Mutating a minibinder against a multicopper oxidase domain-containing protein

The target was a multicopper oxidase domain-containing protein from Marinobacter gelidimuriae.

Target sequence: MKTTLLAGALGLLLPAIGLAGEYNLTVDRVQIDTGDFVKEGIGYNGASPGPVMRFKEGEEVSINVTNNLNEMTSIHWHGMILPFTQDGVPGISFPGIEPGETFTYKFPITQSGTFWYHSHAGFQEPDGAYGAIVIEPEGR

Starting binder: QHLSPEADSALRHFLRFMLEVQGEDADLYSIARDGRDFLRDISGVVLGEEAIEKYVEIVRELAQ

Predicted complex (target, then binder):
């Protein structure tokens, strides 16, 4: 009898935290366990949905995104107010993240609440490339 | 309007995820609006604010 539960639980409990204010995401093909069956999809840090990133209102964050796919990707920060160049819309705000490349999103956190992030390239979002952002109010 | 089984399943998975992220103090209207935007992204279906109440009810059911 073999128990291989560590990866699943670890994936949910491993936020994409590097140094203070710095986060690291990889974009990979992953196997997604829906409970009924396993399918191929796209995830962040080996999981779909991706990690829940937790920020504090008032901090500046740097998010290093490494594209391990064989196609271009991008991350759009849904509902967030941030500089245009960091909006993650390929061909509009930047050219996208080519295979094997790392792009660093960097922006101040000016809101609190719950937001989400997702790929803005091809059909990657429907294939599971999304996650969440929780921002705690400053000084509360 | 009727969604394909695939789109409906994907939407419900997304809504459950966002509910889990927010926990007991979840803002159901906020989650419903995020679900509307997710649905537009995956299917091209564009819904106005008048449809939000229907998705709030779905979110409420999923929260139980």

All structures and binding effects were predicted by computation, not measured.

1. The first mutant carried F17L, M18L and Y29R. In binder helix 1, F17 had rested against target P49, V52, Y130, G131 and A132, and M18 against target W116; binder Y29 had no lasting contact. The modelled interaction became much weaker, so the starting design remained the reference. L17 lost target V52 and Y130, L18 lost target W116, and R29 found no partner. The leucines probably covered this hydrophobic surface less fully.

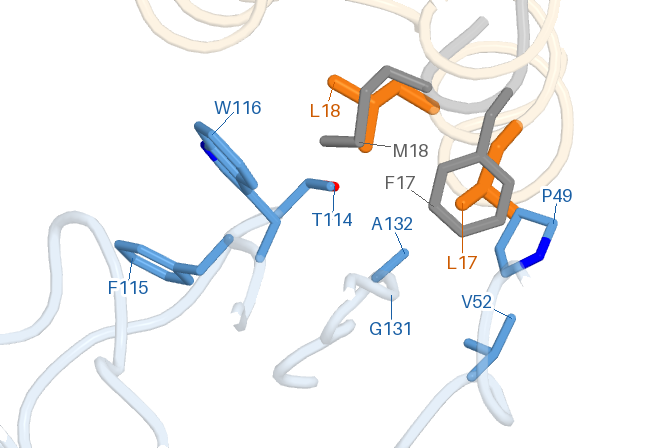
F17L and M18L, with old side chains in gray, new ones in orange, and target residues including P49, V52 and W116 in blue. Throughout, dashed lines are the polar contacts of just the one model drawn; only those that persist from model to model count as bonds in the text.

2. I42M and S43F changed binder helix 2, where I42 had touched target P126 and S43 had no steady partner. The modelled interface improved, and this mutant became the reference. M42 reached target H118 and G128, while F43 grazed target P126. Flexible methionine and the added ring may have extended the nonpolar contact, though their contributions were not separated.

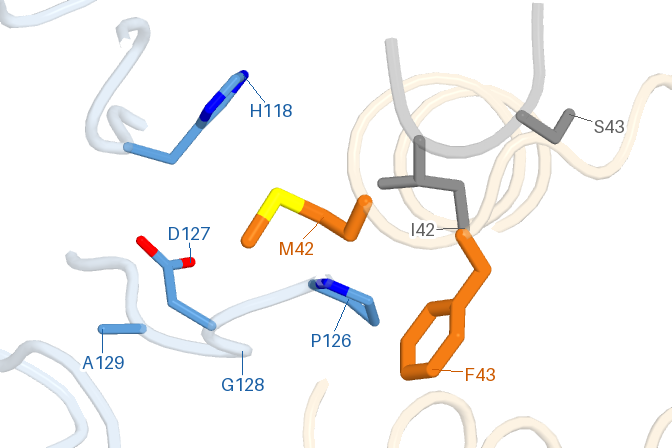
I42M and S43F beside target H118, P126 and G128.

3. Next came E6Q, H13R and S30E. Binder E6 had contacted target F37, H13 had contacted target T34, and S30 had no stable contact. The combination was predicted to be beneficial and was carried forward as the new reference. R13 kept target T34 and formed a salt bridge with target D127, plausibly outweighing repulsion from nearby target K39. Binder A10 also met target D127, and M42 now lay against target H118, P126 and A129. Q6 disengaged, and E30 only brushed target T114.

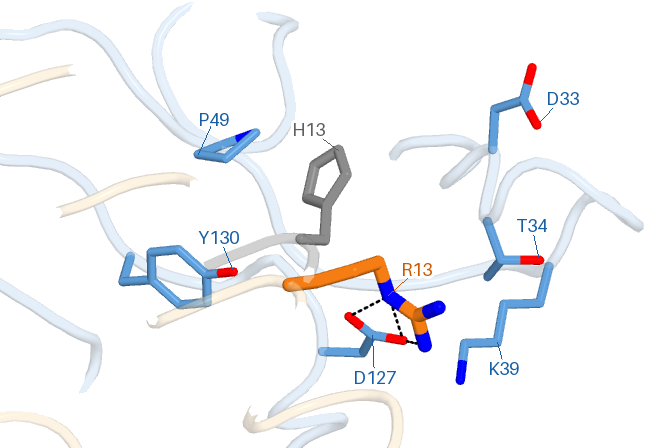
H13R with target T34, K39 and D127.

4. R13Q, M42N and F43K replaced the salt-bridging arginine and both binder residues resting on target P126. A large predicted loss followed. Q13 and N42 made only glancing contacts, although K43 still reached target P126. Losing the charge pair while making a nonpolar patch polar was the likely cause.

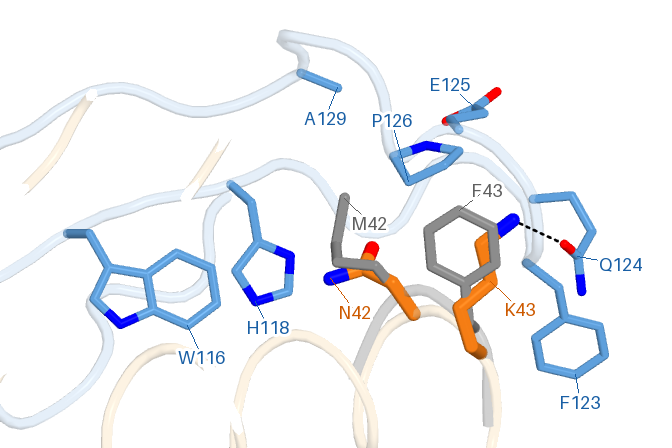
M42N and F43K near target H118, E125 and P126.

5. D34I and F38V altered binder helix 2, where both original residues had contacted target W116 and F38 had also met target Y130. The modelled interface deteriorated sharply. I34 hardly reached the target, and V38 kept target W116 but lost Y130. Valine was probably too short to span these aromatic side chains.

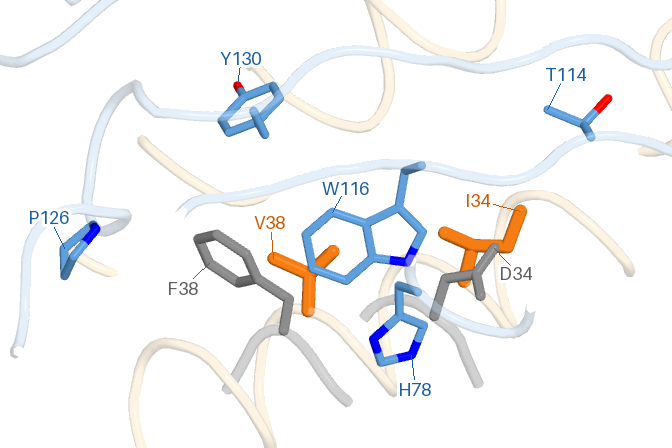
F38V and D34I with target T114, W116 and Y130.

6. This mutant combined R40V, D41I and M42W. Binder R40 and D41 had skimmed target H78, with D41 also near target H76 and H118; M42 had met target H118, P126 and A129. The modelled interaction got weaker. V40 had no lasting partner, I41 engaged target W116 and H118, and W42 exchanged target A129 for E125. These contacts did not clearly explain the loss.

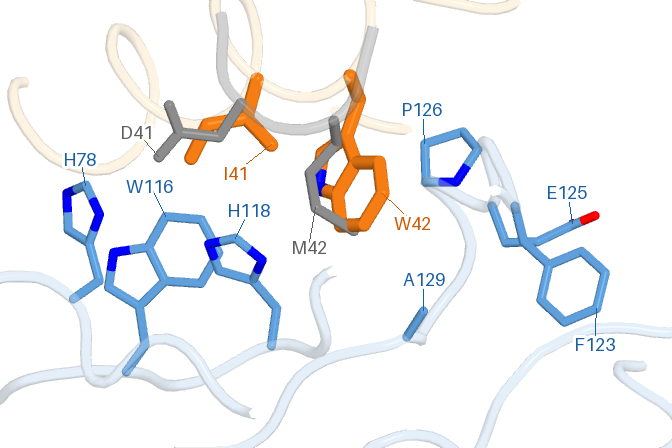
M42W and D41I among target W116, H118, E125 and P126.

7. A10G and D37T changed a binder alanine touching target D127 and an aspartate hydrogen-bonded to target H78. The pair was predicted to be deleterious. G10 scarcely reached target D127, and T37 touched target H78 without the hydrogen bond. Either loss could have mattered, as could glycine's tendency to destabilize helices.

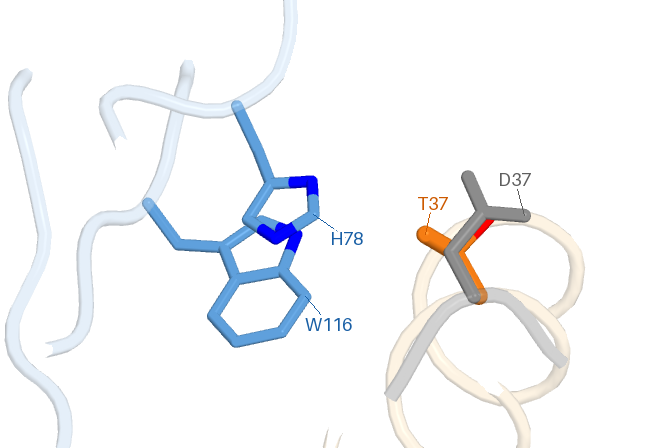
D37T beside target H78 and W116.

8. F14M and F17N replaced the rings of binder helix 1. F14 had lain against target W116 and Y130, and F17 across the patch around target P49 and A132. The predicted loss was large. The binder shifted, with M14 taking over part of that patch and N17 only skirting it. A small polar amide was probably a poor substitute on a nonpolar surface.

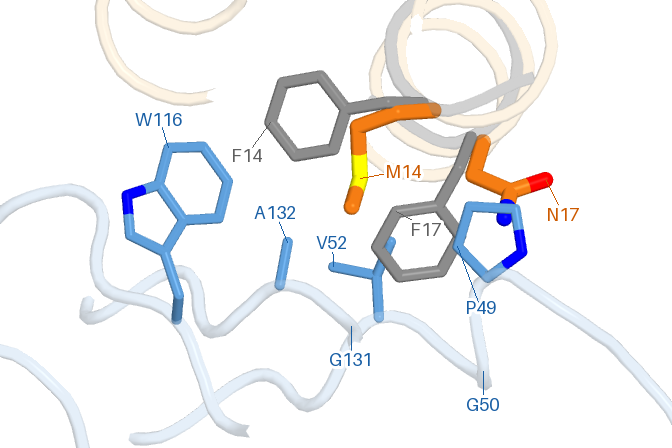
F17N and F14M near target P49, V52 and W116, with the old binder laid onto the new pose.

9. R13K, D41N and F43V came together. Binder R13 had paired with target D127, D41 had grazed the target histidines, and F43 had covered target P126. The modelled interaction weakened greatly. N41 gained a hydrogen bond to target E125, but K13 formed no salt bridge and V43 lost contact. Positive charge alone apparently did not reproduce arginine's reach and geometry.

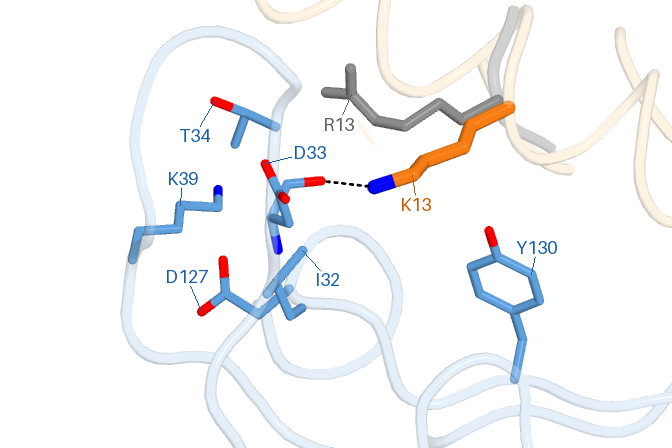
R13K with target I32, D127 and Y130.

10. R13K and F43M again changed the binder's partners for target D127 and P126. The modelled interface deteriorated. K13 hydrogen-bonded to the backbone of target S48 instead of pairing with D127, and M43 made no steady contact. Even these conservative replacements seemed unable to hold that target loop.

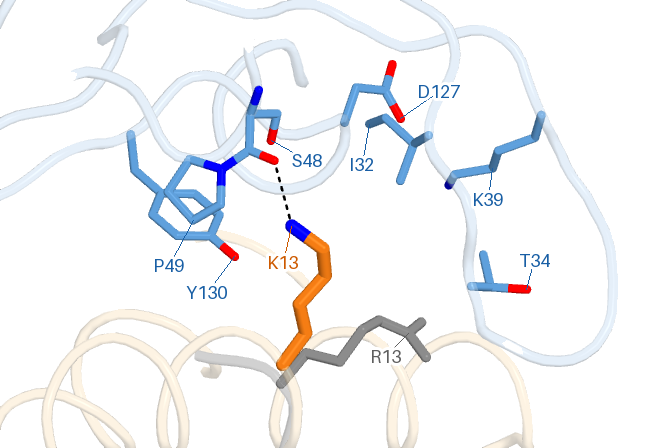
R13K near target S48, P49 and D127.

11. E30S and M42I restored starting residues, alongside Y55F in binder helix 3. E30 had brushed target T114, M42 had met target H118, P126 and A129, and Y55 had no stable contact. The result was a predicted loss. I42 kept target H118 and P126 but missed A129, while S30 and F55 made no lasting contact. Isoleucine's shorter reach may have contributed.

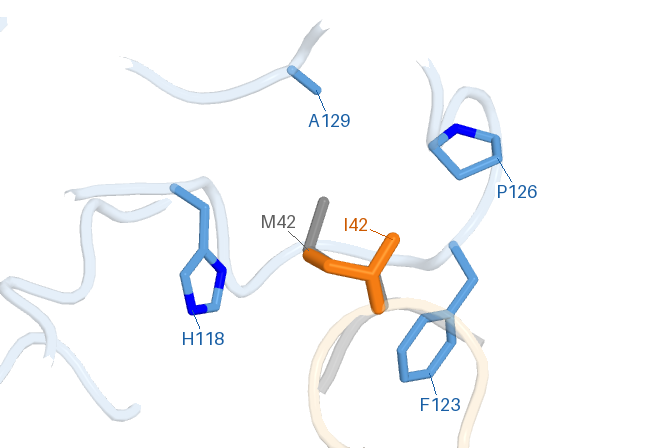
M42I beside target H118, P126 and A129.

12. V21M, F38W and M42Y enlarged three binder side chains. V21 had touched target V52 and A132, F38 target W116 and Y130, and M42 the area around target P126. This was predicted to be strongly deleterious. The binder shifted, M21 moved to target T114 and W116, and both new rings hydrogen-bonded to target E125. The added bulk probably did not fit the original arrangement.

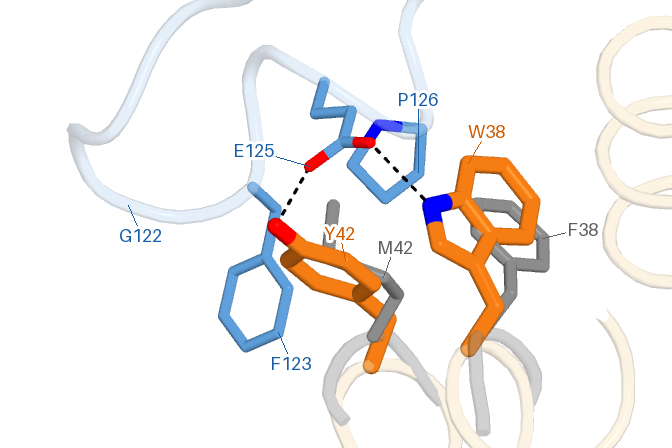
M42Y and F38W near target F123, E125 and P126, with the old binder laid onto the new pose.

13. A10N, F17A and V21P all fell in binder helix 1. A10 had met target D127, while F17 and V21 had shared target V52 and A132. The modelled interaction became far weaker. In a shifted pose, A17 retained only target P49, N10 and P21 made marginal contacts, and binder R13 lost its salt bridge. Ring removal and helix distortion by proline were both plausible causes.

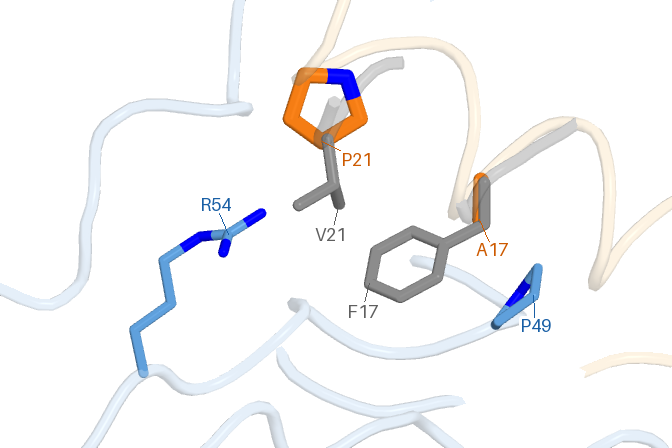
F17A and V21P with target P49 and R54, the old binder being laid onto the new pose.

14. A7V accompanied R13Q and F43K. Binder A7 had no steady partner, whereas R13 and F43 had held target D127 and P126. The modelled interface deteriorated markedly. V7 remained unengaged, Q13 formed no salt bridge, and K43 merely grazed target F123. A loosened hold on the same target loop was again the likely reason.

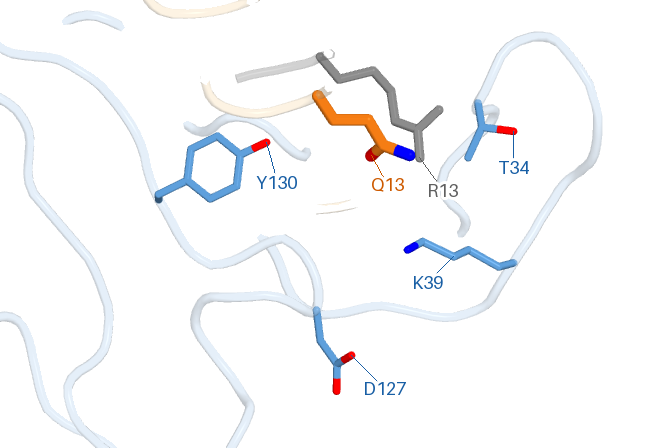
R13Q among target T34, K39, D127 and Y130.

15. F14Y, F17M and F38I replaced the binder phenylalanines that had surrounded target Y130. A large loss was predicted. No reliable binding arrangement emerged, so new contacts could not be assigned. Disruption of the aromatic cluster was a possible explanation.

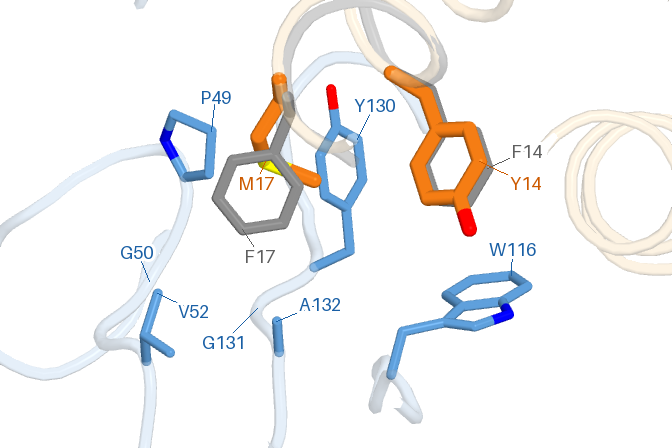
F17M and F14Y near target P49, W116 and Y130, with the mutant laid onto the earlier design's pose.

16. F38R and F43N changed the rings of binder helix 2, of which F38 had contacted target W116 and Y130, and F43 target P126. The pair was predicted to be highly deleterious. The binder adopted a different pose, with R38 salt-bridged to target E125 and N43 disengaged. The charge pair apparently could not compensate for the lost aromatic packing.

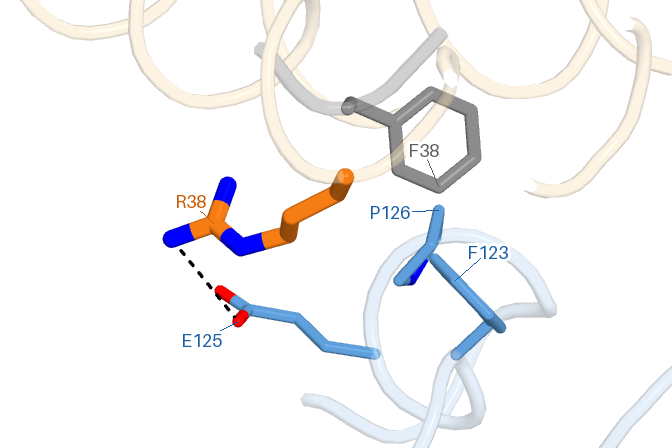
F38R near target F123, E125 and P126, with the old binder laid onto the new pose.

17. F17L was paired with Q22N. Binder F17 had covered the patch including target V52, and Q22 had touched target T114. The modelled interaction weakened. N22 added a hydrogen bond to target T114, but L17 missed target V52, as in the first mutant. This suggested that leucine was too small for the site.

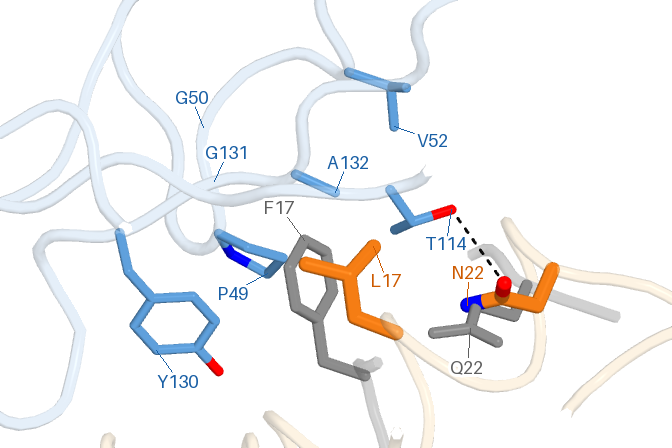
F17L and Q22N with target V52, T114 and Y130.

18. F14L, F17Y and M42V altered binder residues whose partners had included target W116, V52 and H118, respectively. The modelled interface deteriorated severely. Each replacement lost that partner, although Y17 gained a hydrogen bond to the backbone of target A132. Binder M18 also left target W116. Reduced packing probably outweighed the new bond.

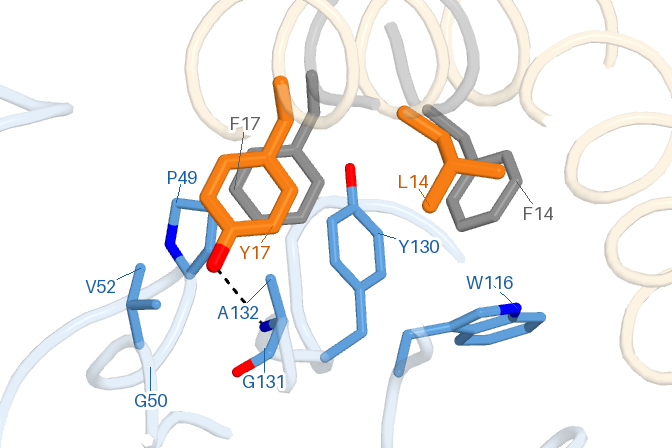
F17Y and F14L among target V52, W116, Y130 and A132.

19. E30D, F38W and F43L changed binder helix 2. E30 had skimmed target T114, F38 had met target W116 and Y130, and F43 target P126. The outcome was a large predicted loss. D30 disengaged and L43 kept its partner, while W38 again turned to target E125 and P126. Tryptophan seemed unable to fill phenylalanine's place against the target's aromatic residues.

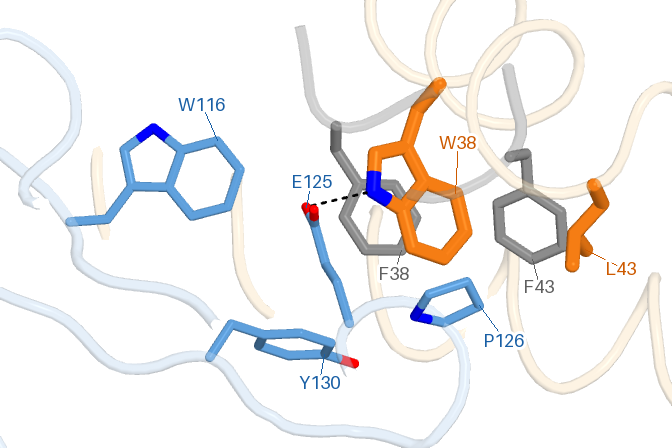
F38W and F43L with target W116, E125, P126 and Y130.

The best design overall was mutant 3, which carried E6Q, H13R, S30E, I42M and S43F. Its modelled interaction was much stronger than that of the starting design, and its interface was predicted with confidence.

Final binder: QHLSPQADSALRRFLRFMLEVQGEDADLYEIARDGRDFLRDMFGVVLGEEAIEKYVEIVRELAQ

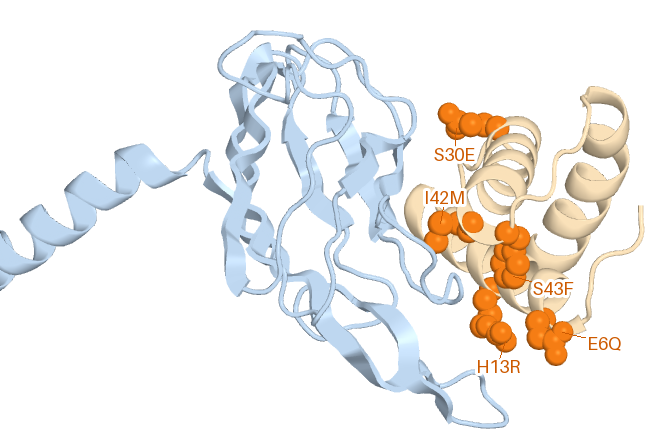
The final complex, with the target in pale blue, the binder in pale orange, and side chains that differ from the start as orange spheres.

The predictions favored a hydrophobic centre with phenylalanines at binder positions 14, 17 and 38. F14 and F38 lay against target W116 and Y130, while F17 covered target P49, V52, Y130, G131 and A132, supported by binder M18 and a compact V21. Around this centre, they favored arginine at binder position 13 and alanine at 10 for target D127, flexible methionine at 42 for target H118, P126 and A129, phenylalanine at 43 for target P126, and a hydrogen-bonding aspartate at 37 for target H78.

Because mutations always came in groups, these preferences for single positions remained inferences. The predictions disfavored combinations that shrank, enlarged or added polarity to the central rings, replaced binder R13 with lysine or glutamine, or put glycine or proline into the contact face of helix 1. New polar bonds to target E125 did not rescue mutants that had given up the existing packing.